One tyrosine stands out at this site. It sits on a helix of the Escherichia coli tRNA (adenine(37)-N6)-methyltransferase, our target, and a 74-residue helical minibinder gathers its side chains around the ring.

Here is the target: MSSFQFEQIGVIRSPYKEKFAVPRQPGLVKSANGELHLIAPYNQADAVRGLEAFSHLWILFVFHQTMEGGWRPTVRPPRLGGNARMGVFATRSTFRPNPIGMSLVELKEVVCHKDSVILKLGSLDLVDGTPVVDIKPYLPFAESLPDASASYAQSAPAAEMAVSFTAEVEKQLLTLEKRYPQLTLFIREVLAQDPRPAYRKGEETGKTYAVWLHDFNVRWRVTDAGFEVFALEPR

And here is the starting binder: GHRMTLAEMLERAKELEDTDPKEYNKILFELVDRIAEEAGDEAVIERLDELYDEDFDEFERVLEEYVERYKDNQ

Co-folded model of the target and the binder:
């Protein structure tokens, strides 16, 4: 019977322009650098005083792209739980009564200017524009439970595709890395996780795919040795 | 011959979904591509491929709708 109102405190700036590109497992794309921009009135340096001493943060955010889909008592937790359906509260599915997510990210730097507070983040797994409602420091003494049981989510699935780049793309990357540091590593890490749906992951050579990162489409093809990036197309 | 219809592929996938994920995925791979061929529209592939991880219930509903739409072409 009770409802509660929460205010957005910030917005995520991320190289992931679409959910298809976002890694489904935390921490696997360590070069995924982005920012949390606090918004007024929460963009005050005092609100983040001392935060720079923490290496990791919990980001509490809203699943803003799927929240109109409502909640479901059961879901399939793809990529983590196979095909079995689970009760929604035994998952981190977006189709829950309150569409609130949590993500553990690296805090690289706190940047304060007049009327601006920006948190530089790493190991990001959030799409660009994600609304943030709260942040909290990660507390290892209370939150690190390596012996805990986690059912279908006990271990990260292993998926590591070999990734290569054509000579033309390598030249583009030299230029683009001036604007996007570590871009080659980032593309390699994203594609190594294989963003394709599970049914595509045994498929034959020659098929091409695309993912939207930053302001371009990364185009790759399947080869017998893995993935080859053959185009970076402005978007 | 030995080639399954879209409806037979969907039925087989439902039987295997919980018991043989490898074979389930092989059937889904072919089923999605064959539906796009019947539709004459490769955008169907993009939609289904994205939907699989985004909203699996909707992926299944859309997949079933396409199978029903094109079953008489078999």
């Amino acid at each position: 019977m009770s409802s509660f109102q929460f205010e957005q405190i910030g917005v995520i700036r991320s190289p992931y322009k679409e959910k298809f590109a976002v890694p489904r497992q935390p921490g696997l794309v360590k070069s995924a650098n982005g920012e949390l921009h606090l918004i007024a009135p929460y963009n005050q340096a005092d609100a983040v005083r001392g935060l720079e001493a923490f290496s990791h943060l919990w980001i509490l955010f809203v699943f803003h792209q799927t929240m109109e889909g409502g909640w479901r008592p059961t879901v399939r937790p793809p990529r983590l739980g196979g095909n079995a359906r689970m009760g929604v509260f035994a998952t981190r599915s977006t189709f829950r009564p309150n569409p609130i997510g949590m993500s553990l990210v690296e805090l690289k730097e706190v940047v304060c200017h007049k009327d601006s507070v920006i948190l530089k983040l790493g190991s990001l797994d959030l799409v660009d524009g994600t609304p943030v409602v709260d942040i909290k420091p990660y507390l290892p003494f209370a939150e690190s439970l390596p012996d805990a049981s986690a059912s279908y989510a006990q271990s990260a699935p292993a998926a590591e595709m070999a990734v290569s780049f054509t000579a033309e793309v390598e030249k583009q990357l030299l230029t683009l890395e001036k604007r996007y540091p570590q871009l080659t590593l980032f593309i390699r890490e994203v594609l190594a996780q294989d963003p394709r749906p599970a049914y595509r992951k045994g498929e034959e050579t020659g098929k091409t795919y695309a993912v939207w990162l930053h302001d371009f489409n990364v185009r790759w093809r399947v080869t017998d040795a893995g993935f080859e990036v053959f185009a970076l197309e402005p978007r | 011959g030995h080639r399954m219809t879209l409806a037979e592929m969907l039925e087989r996938a439902k039987e295997l979904e919980d018991t043989d994920p490898k074979e389930y995925n092989k059937i889904l791979f072919e089923l999605v591509d064959r539906i796009a061929e019947e539709a004459g529209d490769e955008a169907v592939i993009e939609r289904l491929d994205e939907l699989y991880d985004e909203d699996f219930d909707e992926f299944e509903r859309v997949l079933e709708e396409y199978v029903e739409r094109y079953k008489d072409n078999q």

That tyrosine is the target's Tyr199, surrounded by binder residues including Leu28, Phe29, Val32, Asp49, Tyr52 and Phe59. Every structure and binding verdict you will hear is computed, with nothing measured. Each design is made from the best so far, the incumbent, and compared with it.

Together, p.Glu17Ile and p.Phe29Ala are predicted to render the binder slightly more potent. In helix 1, position 17 trades its contact with the target's Asn83 for packing against Arg76. In helix 2, alanine still touches target Tyr199 but no longer reaches Arg200. Binder Asp18 also gains a salt bridge to target Arg76. We cannot credit either substitution alone, and both go forward.

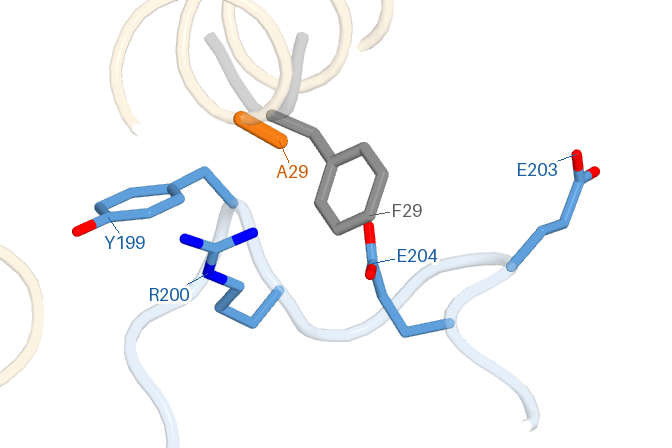
Here is p.Phe29Ala by target Tyr199 and Arg200, with the old side chain gray, the new one orange and target residues blue. The close-ups each come from a single predicted structure, whose polar contacts are dashed; the text follows the consensus of the predictions, so the two can differ.

The likely effect of p.Asp18Ser is that binding gets neither stronger nor weaker. This loop residue gives up its salt bridge to target Arg76 and merely grazes Asn83. Binder Asp57 pairs with that arginine instead, which may compensate. We keep the aspartate.

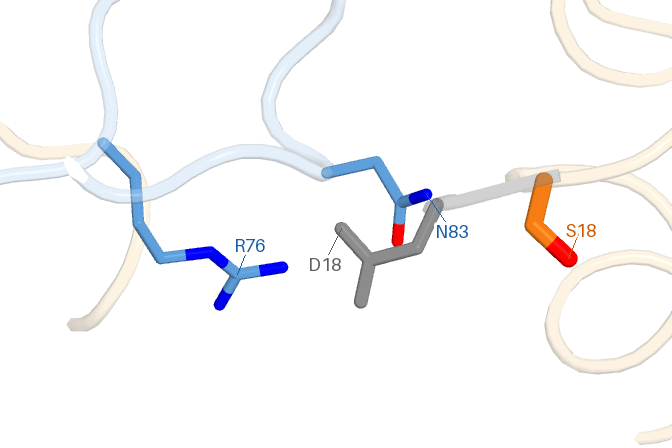
This is p.Asp18Ser, with target Arg76 and Asn83.

Against the target, the p.Tyr52Phe design is predicted to perform on par with the incumbent. The helix 3 ring still lies against target Pro197 and Tyr199, though it loses Ala198. The hydroxyl seems dispensable in this setting, but removing it earns nothing, so tyrosine stays.

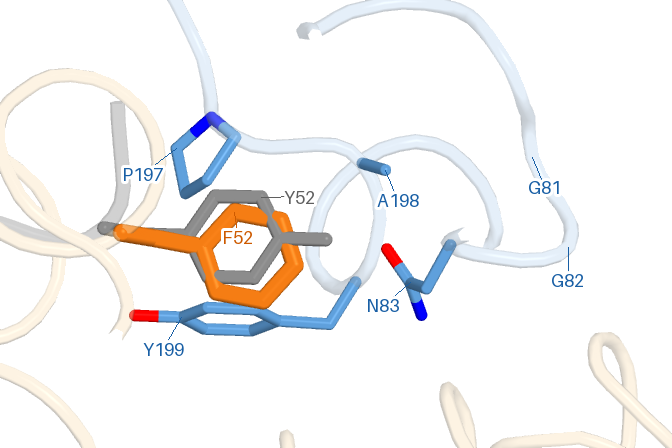
We see p.Tyr52Phe beside target Pro197, Ala198 and Tyr199.

For p.Glu54Asn, the computed verdict is an impaired binder. The glutamate, at the end of helix 3, only brushes target Thr66 and Phe95, while asparagine rests against Lys19. Neighbouring binder Asp53 shifts its packing from target Arg24 and Pro78 to Arg79. Losing an acid near so many basic residues may matter, but the contacts offer no clear cause. The incumbent stands.

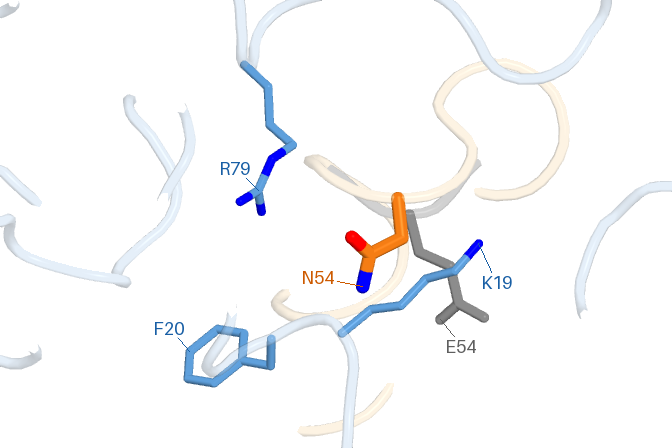
Target Lys19, Phe20 and Arg79 are drawn around p.Glu54Asn.

Once p.Ile17Val is introduced, the modelled interaction persists at about the same strength. The shorter residue leaves target Arg76 for Asn83, which it touches and hydrogen-bonds through its own backbone. The two arrangements seem interchangeable, and isoleucine remains.

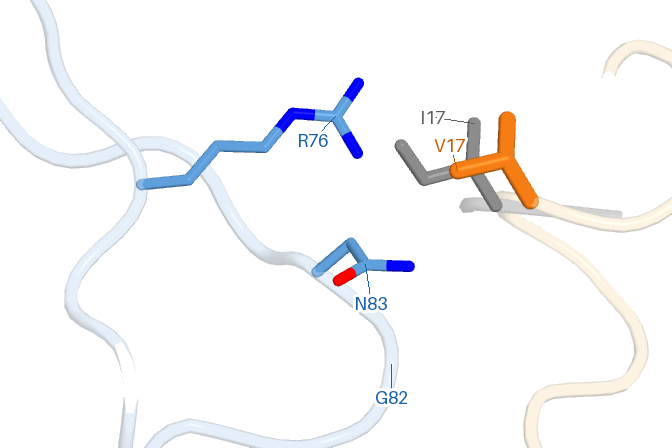
Here p.Ile17Val appears with target Arg76, Gly82 and Asn83.

The substitution p.Asp49Phe is predicted to render the binder less potent. From helix 3, the aspartate hydrogen-bonds to target Tyr199 through both side chain and backbone, and forms a salt bridge with Arg200. Phenylalanine extends the packing to target Phe20 and Tyr209, but those polar bonds disappear. Extra hydrophobic contact apparently cannot pay for them, so we keep Asp49.

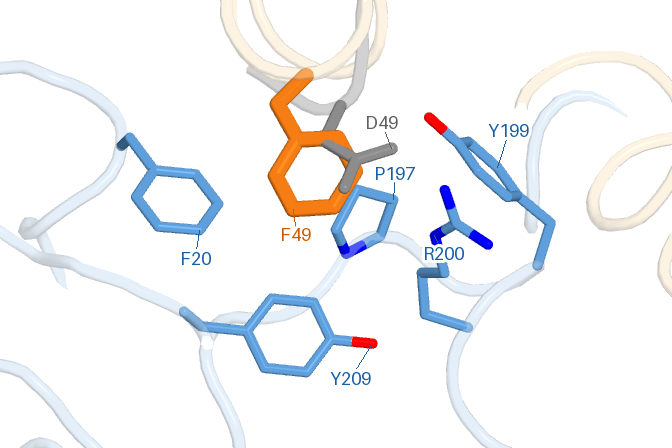
This view shows p.Asp49Phe among target Phe20, Tyr199, Arg200 and Tyr209.

The likely effect of p.Tyr24Asn with p.Ala29Trp is that binding gets far weaker. In the incumbent's helix 2, Tyr24 just skims target Asn83 and Ala29 sits against target Tyr199. After the change, the binder cannot be placed reliably, so we have no new contacts to read. Tryptophan might crowd the target's tyrosine, or losing Tyr24 might unsettle the binder's fold. We cannot separate the two, and neither is kept.

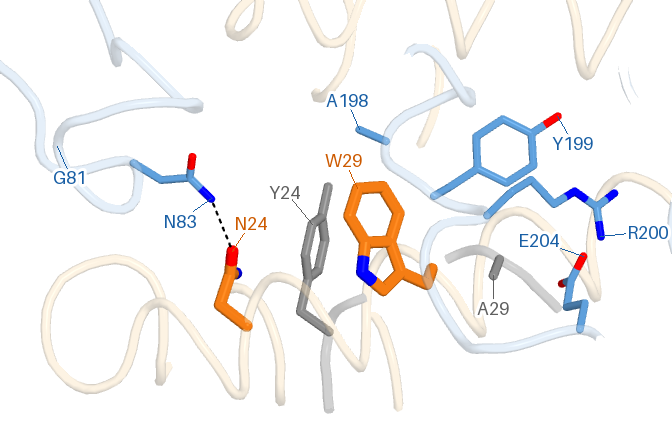
We see p.Tyr24Asn and p.Ala29Trp with target Asn83, Tyr199 and Arg200.

Against the target, the p.Glu50Lys design is predicted to perform better than the incumbent. The helix 3 glutamate holds a negative charge close to the target's Glu18. Lysine forms a salt bridge there, keeps the packing against target Phe20 and hydrogen-bonds to the backbone of Ala210. Turning repulsion into attraction plausibly outweighs the new proximity to the target's positive Arg235. This becomes the incumbent.

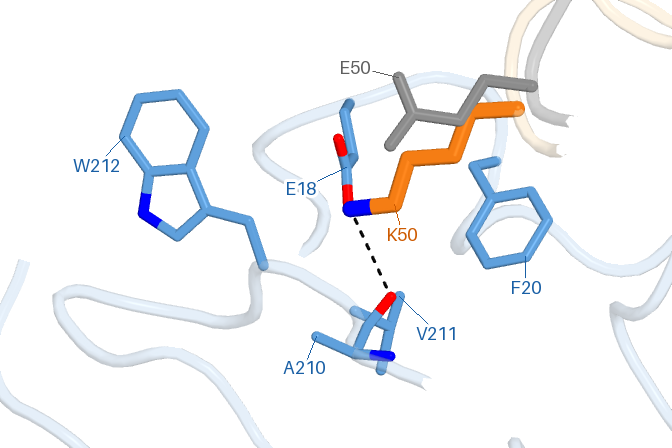
This is p.Glu50Lys, with target Glu18, Phe20 and Ala210.

For p.Phe59Trp, the computed verdict is an equivalent binder. Either ring reaches from helix 4 to target Tyr199, and the larger one finds no additional partner. Phenylalanine appears sufficient, and it stays.

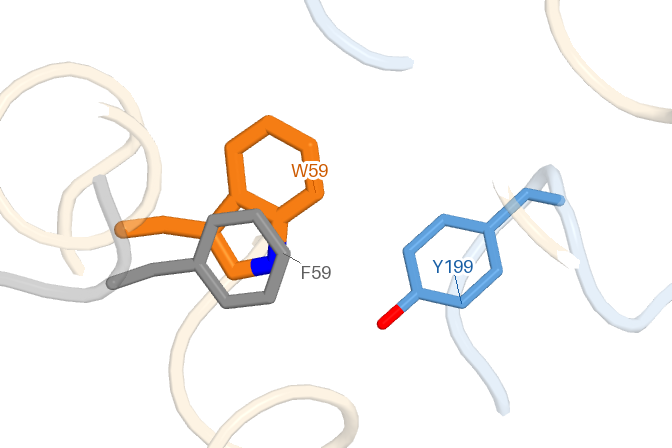
Here is p.Phe59Trp next to target Tyr199.

Once p.Asp53Ser is introduced, the modelled interaction strengthens. This helix 3 residue exchanges a salt bridge with target Arg24 for a hydrogen bond, and settles against Phe20. On either side, binder Tyr52 gains contact with target Ala198, and binder Glu54 gains a backbone hydrogen bond to target Lys19. A small, neutral side chain may let the helix seat better, at less cost in shedding water. Serine goes forward.

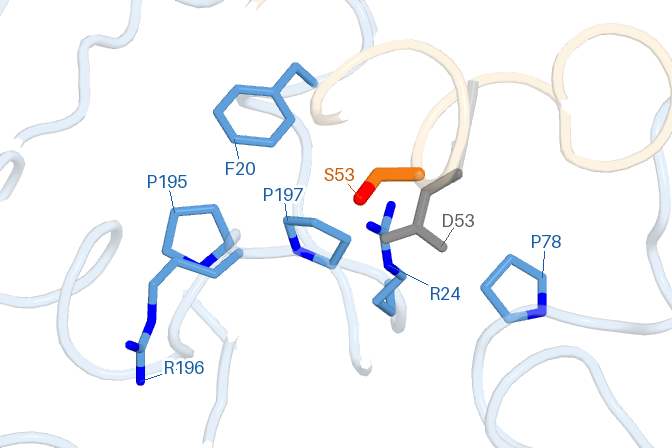
Target Phe20, Arg24 and Pro197 are drawn around p.Asp53Ser.

At the same position, p.Ser53Leu is predicted to render the binder less potent. Leucine touches target Phe20, Arg24, Pro78 and Pro197, but cannot make serine's hydrogen bond to the arginine. Binder Lys50 also loses its packing against target Glu18, suggesting that the bulk nudges the helix. We stay with serine.

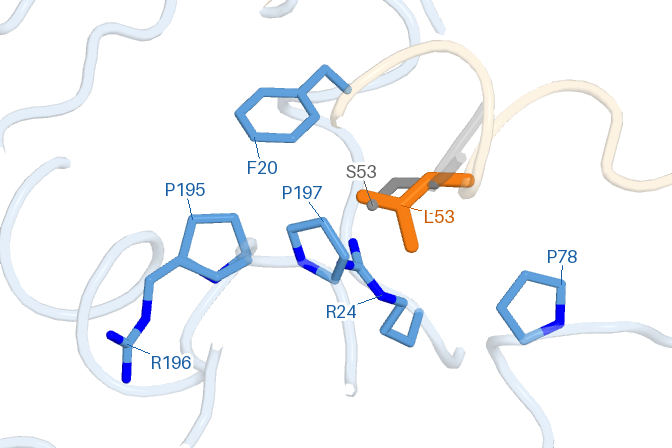
We see p.Ser53Leu among target Phe20, Arg24, Pro78 and Pro197.

The likely effect of p.Glu46Met with p.Ser53Val is that binding stays about the same. In helix 3, methionine lies against target Ala210, which the glutamate hardly reaches. Valine keeps target Phe20, adds Arg79 and Pro197, and drops the hydrogen bond to Arg24. Compact valine may be tolerated, or methionine may offset a loss. The incumbent holds.

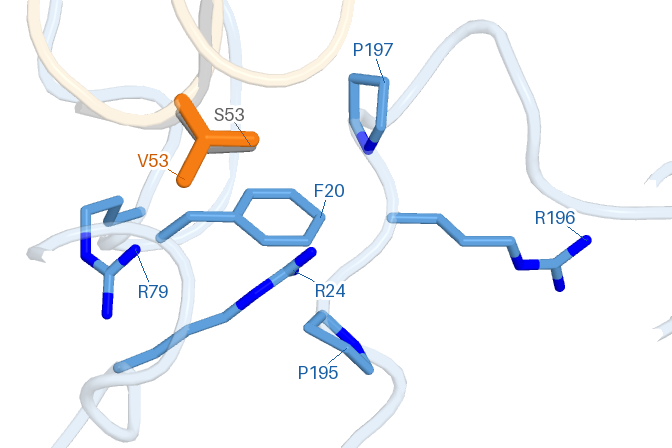
This view shows p.Ser53Val with target Phe20, Arg24, Arg79 and Pro197.

Against the target, the p.Ser53Glu design is predicted to perform worse than the incumbent. Glutamate touches target Phe20 and Pro197 and restores the salt bridge to Arg24, while binder Tyr52 loses target Ala198. Notice that both acids pair with that arginine, and both trail serine. Fit seems to count for more here than charge pairing, and serine remains.

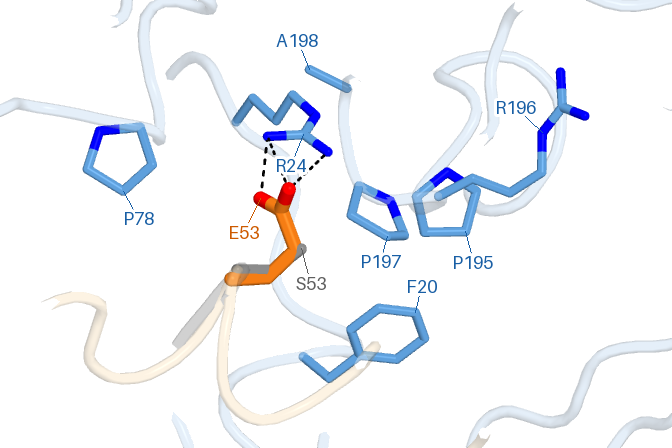
Here p.Ser53Glu appears with target Phe20, Arg24 and Pro197.

For p.Ile45Asp, the computed verdict is an equivalent binder. Isoleucine in helix 3 scarcely meets target Arg200, whereas aspartate forms salt bridges with it and Lys207. Binder Asp33 already serves those partners, and binder Ser53 loses its hydrogen bond to target Arg24, so the gain may be redundant or cancelled. We keep isoleucine.

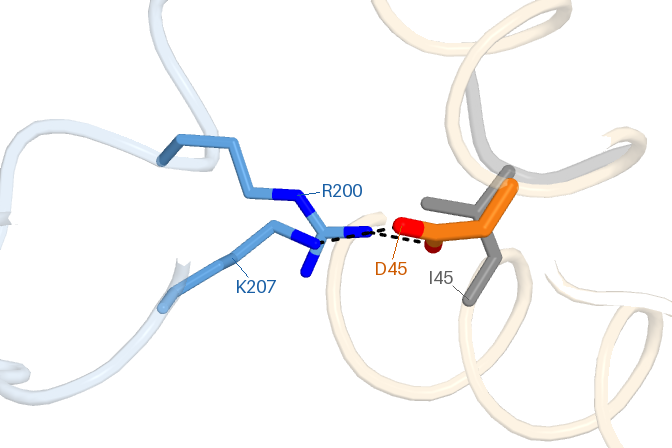
This is p.Ile45Asp, with target Arg200 and Lys207.

Once p.Phe56Glu is introduced, the modelled interaction holds about level. This helix 4 position keeps touching target Gly82 but loses Arg76, and the new acid makes no salt bridge. Elsewhere, binder Asp55 and Asp57 pair with target Arg72 and Arg85 respectively, perhaps balancing the loss. The substitution is not carried forward.

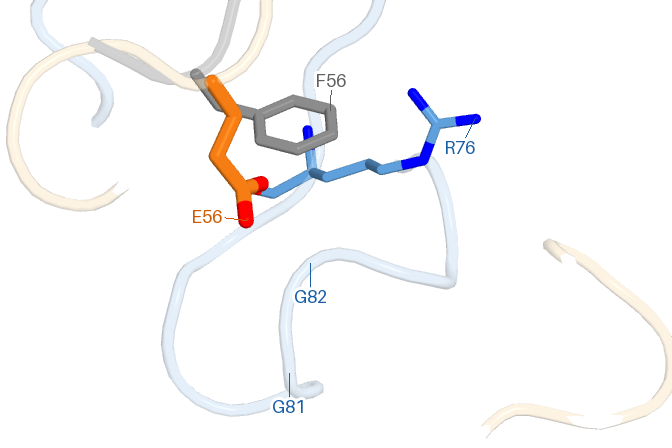
Target Arg76, Gly81 and Gly82 are drawn around p.Phe56Glu.

The substitution p.Ile17Ser is predicted to render the binder neither more nor less potent. In this incumbent, isoleucine rests against target Arg76 and Asn83. Serine only brushes them, and binder Asp18 loses its salt bridge to the arginine. With valine also tolerated earlier, position 17 looks permissive. Isoleucine stays.

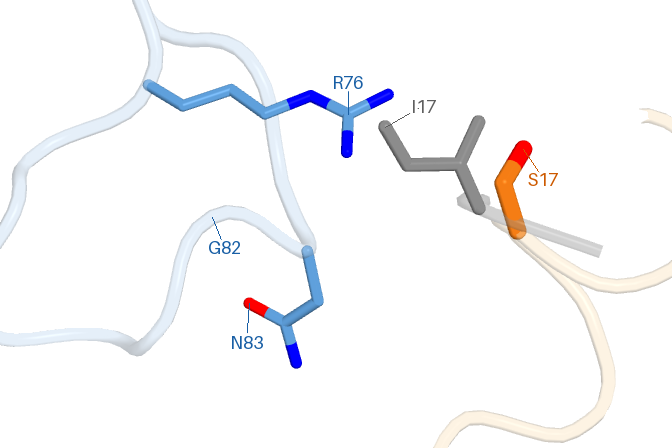
We see p.Ile17Ser beside target Arg76 and Asn83.

The likely effect of p.Ser53Trp is that binding gets weaker. Tryptophan spreads across target Phe20, Arg24, Pro78, Arg196 and Pro197, and hydrogen-bonds to the backbone of Pro195 and Arg196. Yet serine's bond to target Arg24 is gone, and binder Lys50 loses its packing against target Glu18 and its bond to Ala210. As with leucine, bulk seems to buy local contact at a neighbour's expense. We retain serine.

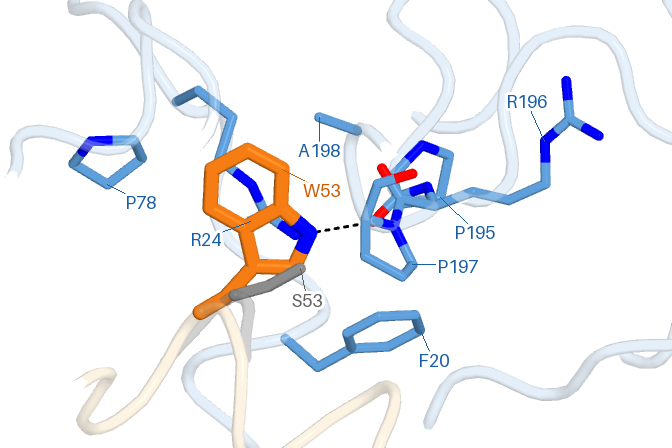
This view shows p.Ser53Trp among target Phe20, Arg24, Pro195, Arg196 and Pro197.

Against the target, the p.Tyr52Ile design is predicted to perform far worse than the incumbent. Isoleucine still touches target Pro197 and Tyr199, but loses Ala198 and the hydrogen bond to the backbone of Gly81. Binder Ser53 and Glu54 also stop packing against target Phe20. Since phenylalanine is tolerated here, albeit in an earlier incumbent, the flat aromatic ring probably matters more than the hydroxyl. Tyrosine stays.

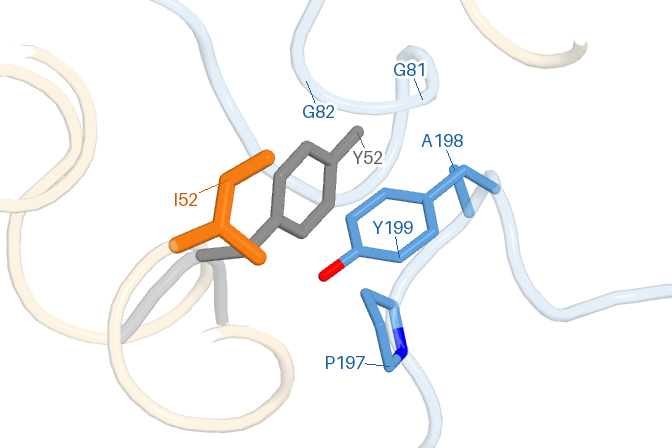
Here is p.Tyr52Ile with target Gly81, Pro197, Ala198 and Tyr199.

The best design overall therefore carries p.Glu17Ile, p.Phe29Ala, p.Glu50Lys and p.Asp53Ser. It is predicted to bind far better than the starting binder, and its interface is modelled with confidence.

Here is its sequence: GHRMTLAEMLERAKELIDTDPKEYNKILAELVDRIAEEAGDEAVIERLDKLYSEDFDEFERVLEEYVERYKDNQ

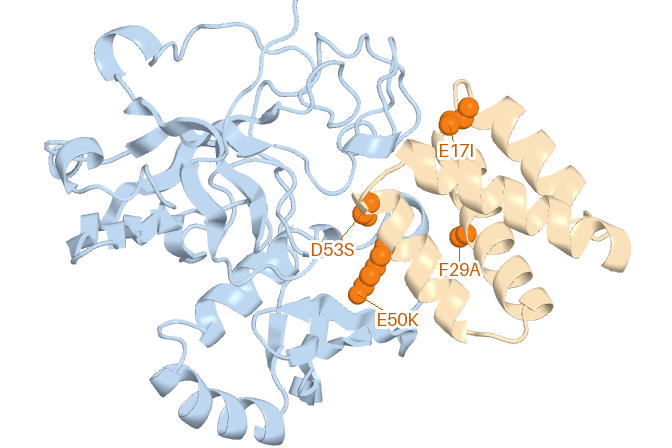
The whole complex shows the target in pale blue and the binder in pale orange, with side chains that differ from the start as orange spheres.

So what does this target want from a binder? The predictions favor a snug enclosure for its Tyr199, lined by binder Asn25, Leu28, Ala29, Val32 and Phe59, with helix 3 supplying the most clearly decisive side chains. At binder position 49 they favor aspartate, bonding to target Tyr199 and Arg200. At 50 they favor lysine, facing target Glu18. At 52 they favor an aromatic ring against target Pro197 and Tyr199, and at 53 a small residue, ideally serine, beside target Phe20 and Arg24. Glutamate is preferred to asparagine at binder position 54, for reasons that remain unclear.

Binder positions 17, 18, 45, 56 and 59 tolerate the single substitutions tried. What the predictions disfavor is an acid at 50, a hydrophobic ring at 49, a branched aliphatic at 52, and acidic or bulky residues at 53, along with the pairing of asparagine at 24 and tryptophan at 29. On this surface, added contact is not expected to help when it costs a well-placed polar bond or disturbs the fit of helix 3.